User: The target is a bacterial deoxyuridine 5'-triphosphate nucleotidohydrolase: MKIKVKKLSPDAILPEYHSEGAAGADIYCCLEKDIELKPNEIVIIPTGLAVEIPEGYELQIRPRSGLASKGIILPNSPGTIDSDYRGEIKVIVMNLSGSNFVIKKHDRIAQMVLSKFEKIEFIEVDELSPTRRGEGGFGSTGVKRKF

The starting binder is a nanobody, numbered sequentially along its chain: QVQLVESGGGLVQAGGSLRLSCAVSGRTSSLGPVGWFRQAPGKEREFVAGINWHGGTTYVADSAKGRFTISRDNAKNSVYLQMDSLKPEDTALYYCAATNILNPPDPSLPDRYHYWGQGTQVTVSS

Here is the predicted structure of the unmutated complex.
């Protein structure tokens, strides 16, 4: 699918798929200089990009596994970018690793996944249809035990 | 990018008041604290006061408590330092600074701030 993208800075880099089977395109930082992120610090990283997403779709901002395994997380993941948003795509990053982490200019800091969604029309009722699970949760649909 | 422009410095008698302004422009939606630092001749930069760009939480150095008030005007993208009961030891070059770190553990540390203004001189005569 084709998505219109605007560079808000000449230094911005377009997202890229890094394998044939990749579900997400890697997102680059658009920083003037490197940022050192101490343990438990949160930063908003600019990408220098704005996009036009088709109606009925969202753009999800997801962590990269390599960073996540080092304790570098996206606290709001998956982040949702709505189809009517025309502002800069930003990535919220938190350092949970216990060590300082340097975010370098043009690092691949996240990935984006284009996803289709359905809007819900809620119909209020007094009763729901019975099921085997009923009001059970947390694995309760497995095997019933005595008690 | 973020740009910071200070104004409102000048010469004032001890016991007087000044209001410093910091006009903030550019990519302001990504900012954490915006703060004021000062540097007297021969001394290191010292924190005076700061305010979170989002949410408006304020931080005031002990030397300024009860005398200085920091505030923000969202409509003008500006941060103000109201300086009352000025003393000769308040004489310094005052800098506005901003950081992309949303939750710095110590907002008084200058090495956490990524953007700096050029400074405005405050001189308090006895």
């Amino acid at each position: 699918m084709k998505i219109k993208v605007k560079k808000l800075s000449p230094d911005a880099i377009l997202p890229e798929y890094h394998s044939e089977g990749a579900a997400g395109a890697d997102i680059y930082c658009c920083l003037e200089k490197d940022i050192e992120l101490k343990p438990n610090e949160i930063v908003i990283i600019p990408t220098g990009l704005a996009v036009e997403i088709p109606e009925g779709y969202e753009l999800q901002i997801r962590p990269r596994s390599g960073l996540a395994s080092k304790g570098i997380i996206l606290p709001n993941s998956p982040g949702t970018i709505d189809s009517d948003y025309r502002g800069e795509i930003k990535v919220i990053v938190m350092n949970l690793s216990g060590s300082n982490f340097v975010i370098k200019k043009h690092d691949r800091i996240a990935q984006m996944v284009l996803s289709k969604f359905e809007k819900i029309e809620f119909i209020e009722v007094d009763e729901l249809s019975p099921t085997r699970r009923g009001e059970g949760g947390f694995g309760s649909t497995g095997v019933k035990r005595k008690f | 990018q973020v740009q910071l422009v200070e104004s409102g410095g000048g010469l004032v008698q001890a016991g007087g008041s000044l209001r410093l302004s910091c006009a903030v422009s550019g990519r302001t939606s990504s900012l954490g604290p915006v703060g004021w630092f000062r540097q007297a001749p021969g001394k290191e930069r010292e924190f005076v006061a700061g305010i979170n760009w989002h949410g408006g939480t304020t931080y005031v150095a002990d030397s300024a408590k009860g005398r200085f008030t920091i505030s923000r005007d969202n409509a003008k993208n500006s941060v103000y330092l109201q300086m009352d009961s000025l003393k000769p030891e308040d004489t310094a070059l005052y800098y506005c600074a901003a950081t992309n770190i949303l939750n710095p553990p110590d907002p008084s540390l200058p090495d956490r701030y990524h953007y700096w203004g050029q400074g405005t001189q405050v001189t308090v005569s006895s």

Which part of the target is involved?

Reply: The site centres on the target's strand residues Ile35 to Leu37 and Asn40 to Pro46, with nearby loop residues such as Glu32 and Lys38. All structures and outcomes here are predictions, with no measured affinity behind them. The starting nanobody has no reliable placement on the target, and it is the reference until a mutant beats it.

User: What does Leu102Tyr do in the nanobody's CDR3?

Reply: It comes out behind in the prediction. Neither version settles on the target, so there are no contacts to explain why.

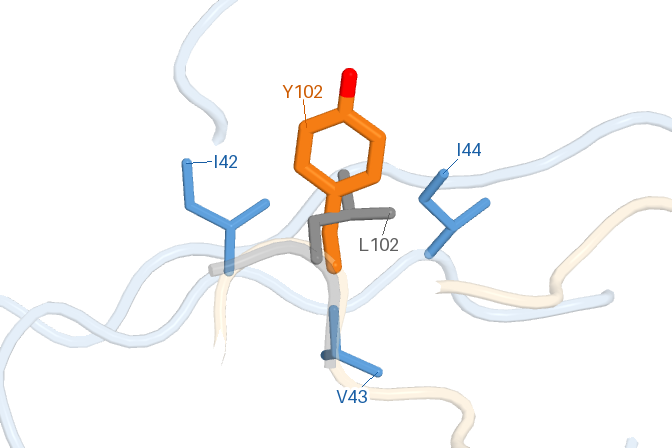
Leu102Tyr near target Ile42, Val43 and Ile44, with the old side chain gray, the new one orange and target residues blue. These views use one predicted model apiece and draw its polar contacts as dashes; some don't hold up in repeat predictions, and the text doesn't count them.

User: And Asn100Tyr, in the same loop?

Reply: The modelled interface improves, and this becomes the reference. A defined pose emerges, with Tyr100 resting against the target's Leu31, Ile35 and Pro46 and hydrogen bonding to its Glu32. The ring probably covers this hydrophobic patch as a small, polar asparagine cannot.

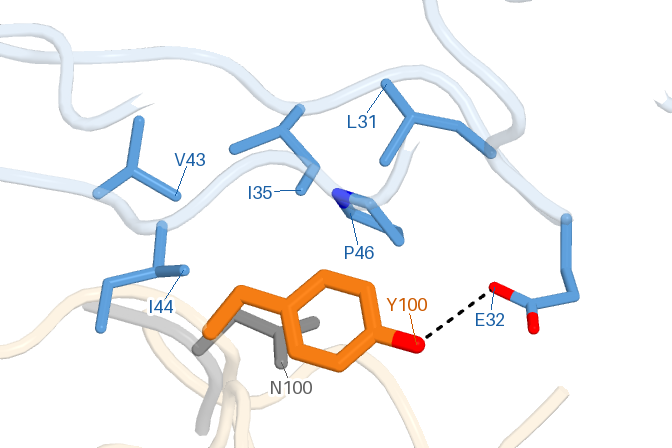
Asn100Tyr with target Leu31, Glu32, Ile35, Val43, Ile44 and Pro46.

User: What about His114Gln, further along CDR3?

Reply: The prediction is essentially unchanged, so histidine stays. Glutamine gives up the packing on target Ile35 but keeps the hydrogen bond to target Lys33. That bond uses the binder's backbone, which may explain the tolerance.

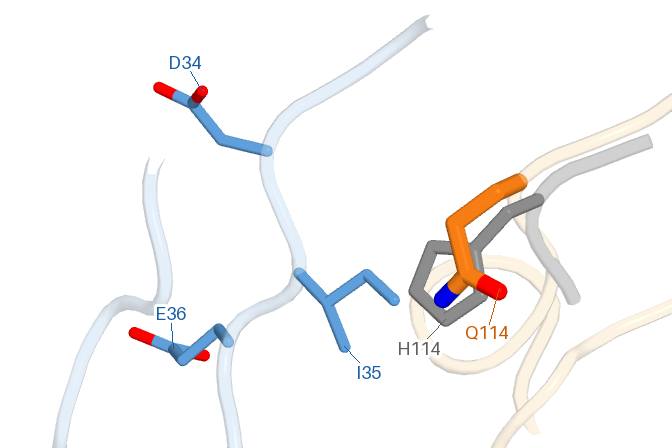
His114Gln with target Asp34, Ile35 and Glu36.

User: How does Ser29Gly in CDR1 fare?

Reply: It comes out level and is not kept. Serine's hydrogen bond to target Lys90 gives way to a faint touch. Meanwhile, binder Ser30 gains a hydrogen bond to the backbone of target Ile44, and binder Ile101 meets target Val43, perhaps compensating.

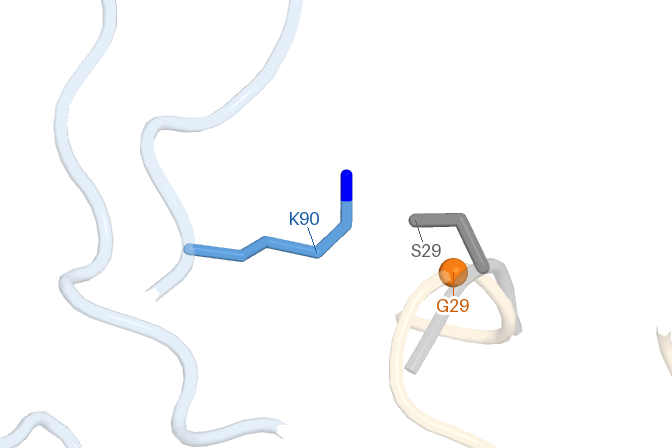
Ser29Gly with target Lys90.

User: Back in CDR3, what does Ile101Gln do?

Reply: It is a far poorer predicted binder. Isoleucine lies against the target's Ile35 and Glu41, whereas glutamine leaves the nanobody without a dependable pose. A polar amide likely makes a bad substitute for that nonpolar packing.

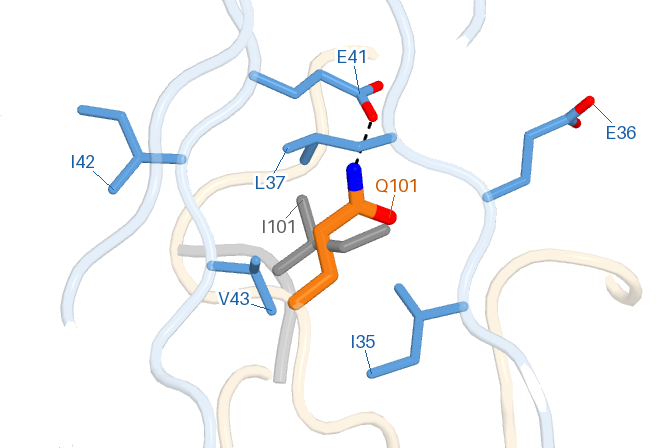
Ile101Gln with target Ile35 to Leu37 and Glu41 to Val43.

User: And Asn103Phe, two residues on?

Reply: The modelled interface deteriorates. Asn103 hydrogen bonds to the backbone of target Asn40 and Ile42 and nestles against Glu41 and Ile42. With phenylalanine the pose becomes uncertain, plausibly because the ring cannot make those bonds.

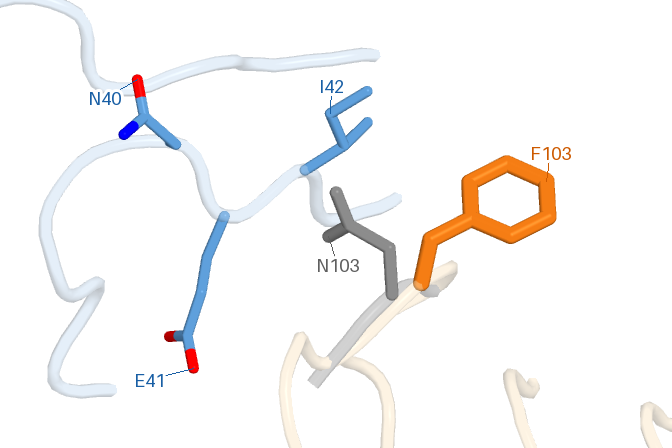
Asn103Phe with target Asn40, Glu41 and Ile42.

User: What happens with Ile101Lys?

Reply: This mutant falls behind in the prediction. Isoleucine's packing on target Ile35 and Glu41 again gives way to an unsettled pose. Lysine could in principle pair with the glutamate, but the position seems to need compact hydrophobic bulk more than charge.

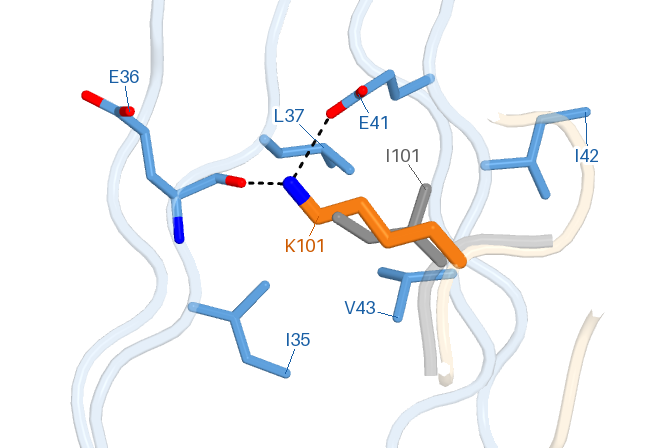
Ile101Lys with target Ile35 to Leu37 and Glu41 to Val43.

User: How about Tyr115Trp, at the end of CDR3?

Reply: It is a better predicted binder and joins Tyr100 in the reference. Both rings hydrogen bond to target Glu32, but tyrosine's packing on that residue is lost, as is binder Arg27's salt bridge to it. These contacts do not account for the gain.

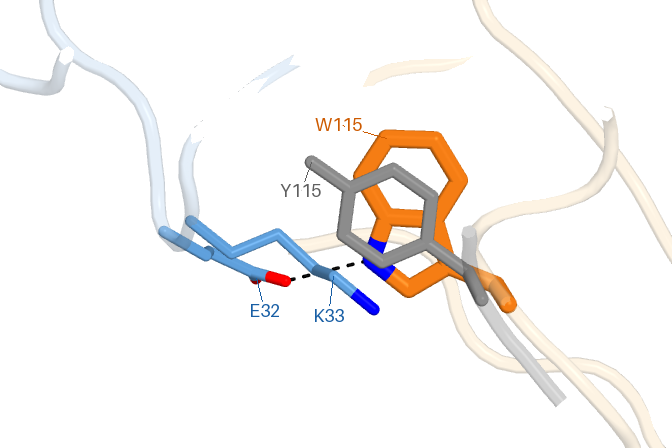
Tyr115Trp with target Glu32 and Lys33.

User: What does Pro105Lys do in the middle of CDR3?

Reply: It comes out far ahead in the prediction and is carried forward. Proline simply leans on target Glu41. Lysine hydrogen bonds to Glu41 through its own backbone, and also bonds to the backbone of target Pro39. Elsewhere, binder Asp106 gains a salt bridge to target Lys38, binder Arg27 regains its bridge to Glu32, and binder Ser29 bonds to target Lys90. Proline has no backbone NH and restricts the loop's shape, so removing it may matter as much as adding lysine.

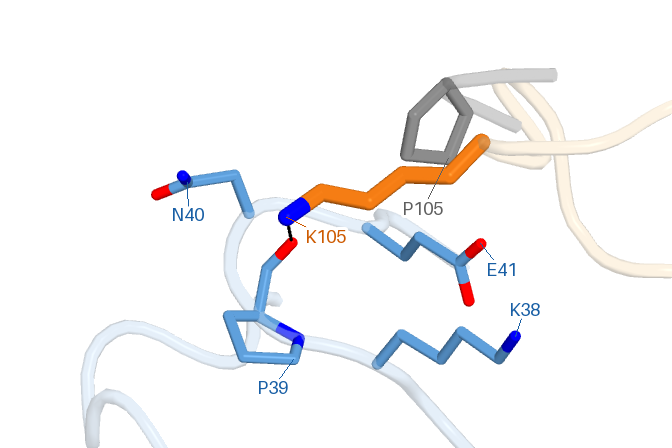
Pro105Lys with target Lys38, Pro39, Asn40 and Glu41.

User: And Arg112Gln, also in CDR3?

Reply: The result is a poorer predicted binder. Arginine forms a salt bridge with target Glu41, despite lying against the similarly charged target Lys38. Glutamine keeps that packing but offers Glu41 only a hydrogen bond. Binder Asp106 also loses its bridge to Lys38, and binder Ile101 its contact with target Ile35. The charge pairing apparently outweighs the repulsion.

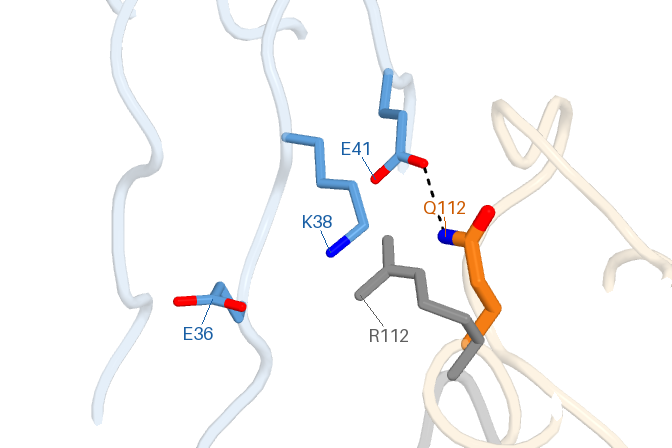
Arg112Gln with target Glu36, Lys38 and Glu41.

User: What about His54Glu in CDR2?

Reply: The prediction hardly moves, and histidine stays. Neither residue makes lasting contact with the target here, so the new charge presumably has little to act on.

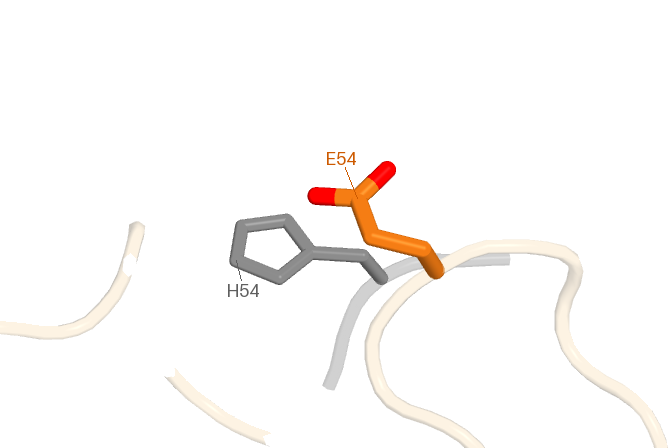
His54Glu, with no target residue close enough to be drawn.

User: How does Asn103Asp compare with the reference?

Reply: It comes out behind in the prediction. The hydrogen bonds to the backbone of target Asn40 and Ile42 disappear, and aspartate only grazes Glu41. It matches asparagine in size but lacks the amide donor and brings negative charge near a glutamate; either could be responsible.

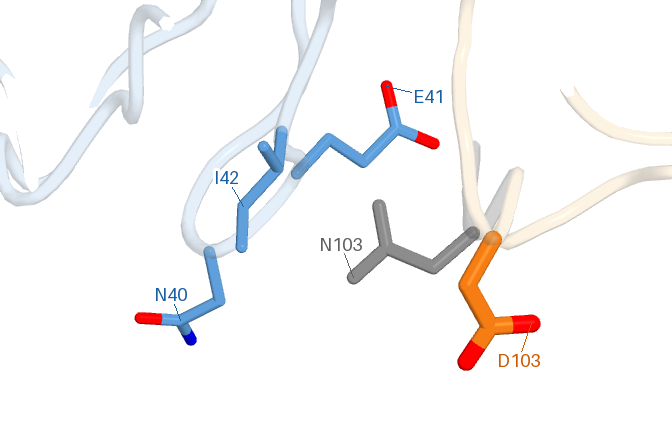
Asn103Asp with target Asn40, Glu41 and Ile42.

User: And Asn103Arg?

Reply: The modelled interface deteriorates sharply. Arginine loses the same hydrogen bonds and just brushes target Glu41 and Ile42, while binder Asp106 loses its bridge to target Lys38. Since phenylalanine and aspartate also trail, the position seems to need a short, neutral amide that fits the target's backbone.

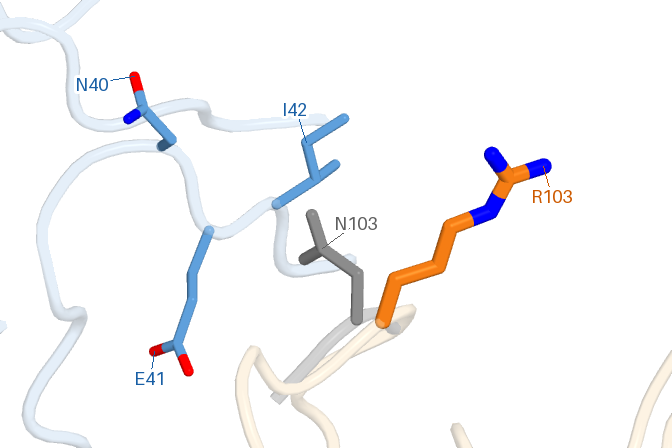
Asn103Arg with target Asn40, Glu41 and Ile42.

User: What does Ser30Gly do in CDR1?

Reply: It roughly ties in the prediction and is not adopted. Serine's packing on target Ile44 fades to a light touch. Binder Arg27 loses its links to the target's Cys30 backbone and Glu32, and binder Tyr100 its contact with target Leu31, while binder Trp115 picks up a hydrogen bond to Glu32. This edge of the interface seems able to rearrange at little cost.

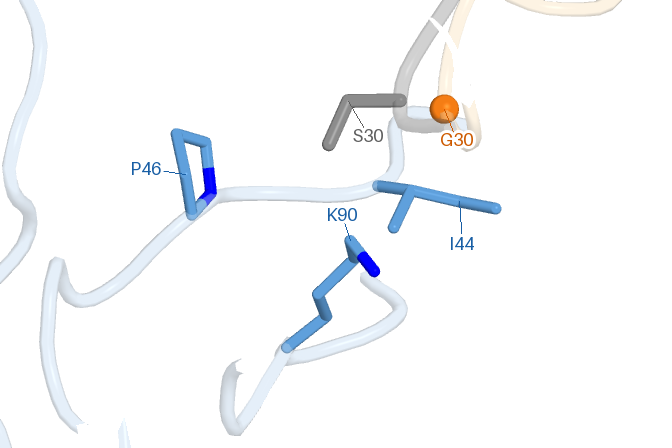
Ser30Gly with target Ile44, Pro46 and Lys90.

User: How does Ile101Leu fare?

Reply: It is a poorer predicted binder. Leucine sits against target Val43 instead of Ile35 and Glu41. It is about as hydrophobic as isoleucine, so shape probably matters too: isoleucine branches next to the backbone, unlike leucine, lysine or glutamine.

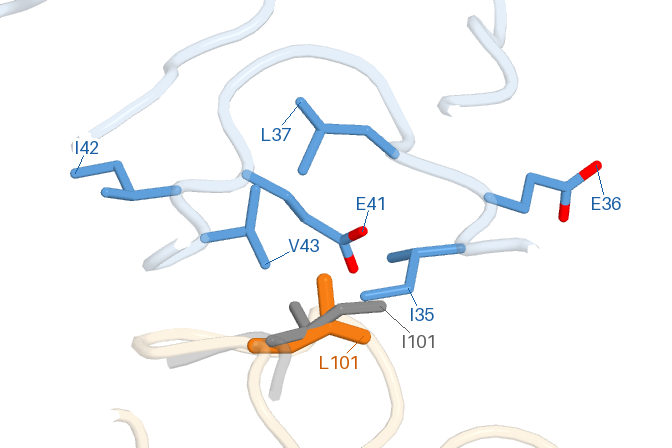
Ile101Leu with target Ile35 to Leu37 and Glu41 to Val43.

User: And Pro33Leu in CDR1?

Reply: The modelled interface improves, making this the reference, although neither residue steadily touches the target. Binder Val2 gains a backbone hydrogen bond to target Glu32, while binder Arg27 loses its salt bridge there. Binder Ser29 trades its hydrogen bond to target Lys90 for packing, and binder Ser30 shifts from target Ile44 to Pro46. The effect may be indirect, through the shape of CDR1, but the contacts do not settle it.

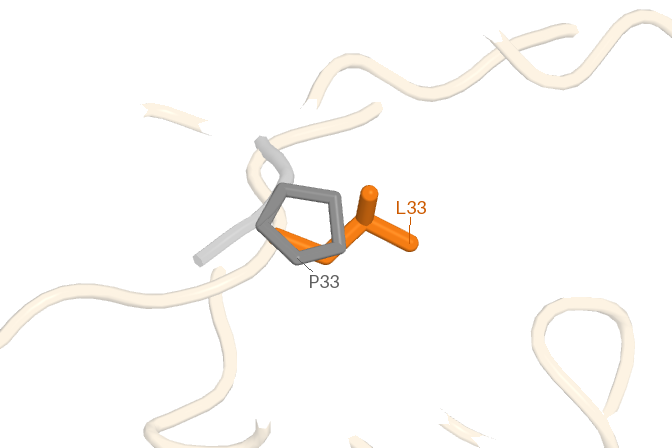
Pro33Leu, with no target residue near enough to be shown.

User: Which design is best overall?

Reply: The one carrying Pro33Leu + Asn100Tyr + Pro105Lys + Tyr115Trp. It is a far better predicted binder than the start, with a confidently modelled interface.

Its sequence is: QVQLVESGGGLVQAGGSLRLSCAVSGRTSSLGLVGWFRQAPGKEREFVAGINWHGGTTYVADSAKGRFTISRDNAKNSVYLQMDSLKPEDTALYYCAATYILNPKDPSLPDRYHWWGQGTQVTVSS

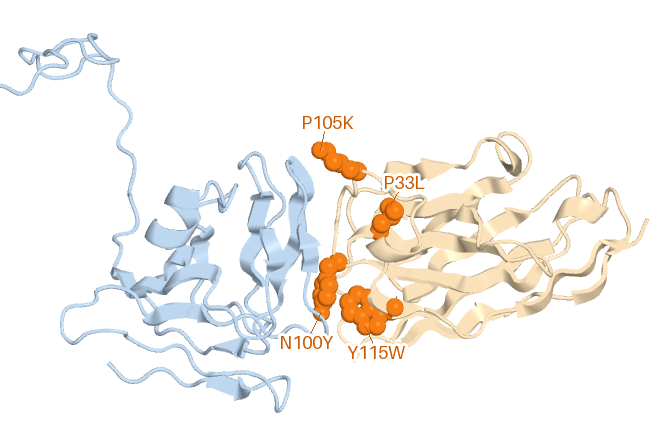
The whole final complex, with the target pale blue, the binder pale orange and side chains that differ from the start as orange spheres.

User: So what does this target want from a binder?

Reply: The predictions favor a CDR3 that combines hydrophobic packing with hydrogen bonds to the target's exposed backbone. Tyr100 supplies an aromatic ring for target Leu31, Ile35 and Pro46, and Ile101 a branched, nonpolar side chain against target Glu41. Leu102 pairs backbone to backbone with target Ile42 and packs on Ile42 and Ile44, while Asn103 offers a small amide to the backbone of target Asn40 and Ile42.

Around this core, they favor lysine over proline at binder position 105, a positive Arg112 for target Glu36 and Glu41, and Trp115 beside target Glu32. Binder Asp106 pairs with target Lys38, though it is never varied itself. Leucine is preferred to proline at binder position 33, while positions 29, 30, 54 and 114 tolerate the substitutions tried.

The predictions argue against polar, charged or differently branched replacements for Ile101, bulk or charge in place of Asn103, neutralizing Arg112 and, on weaker structural evidence, tyrosine at position 102.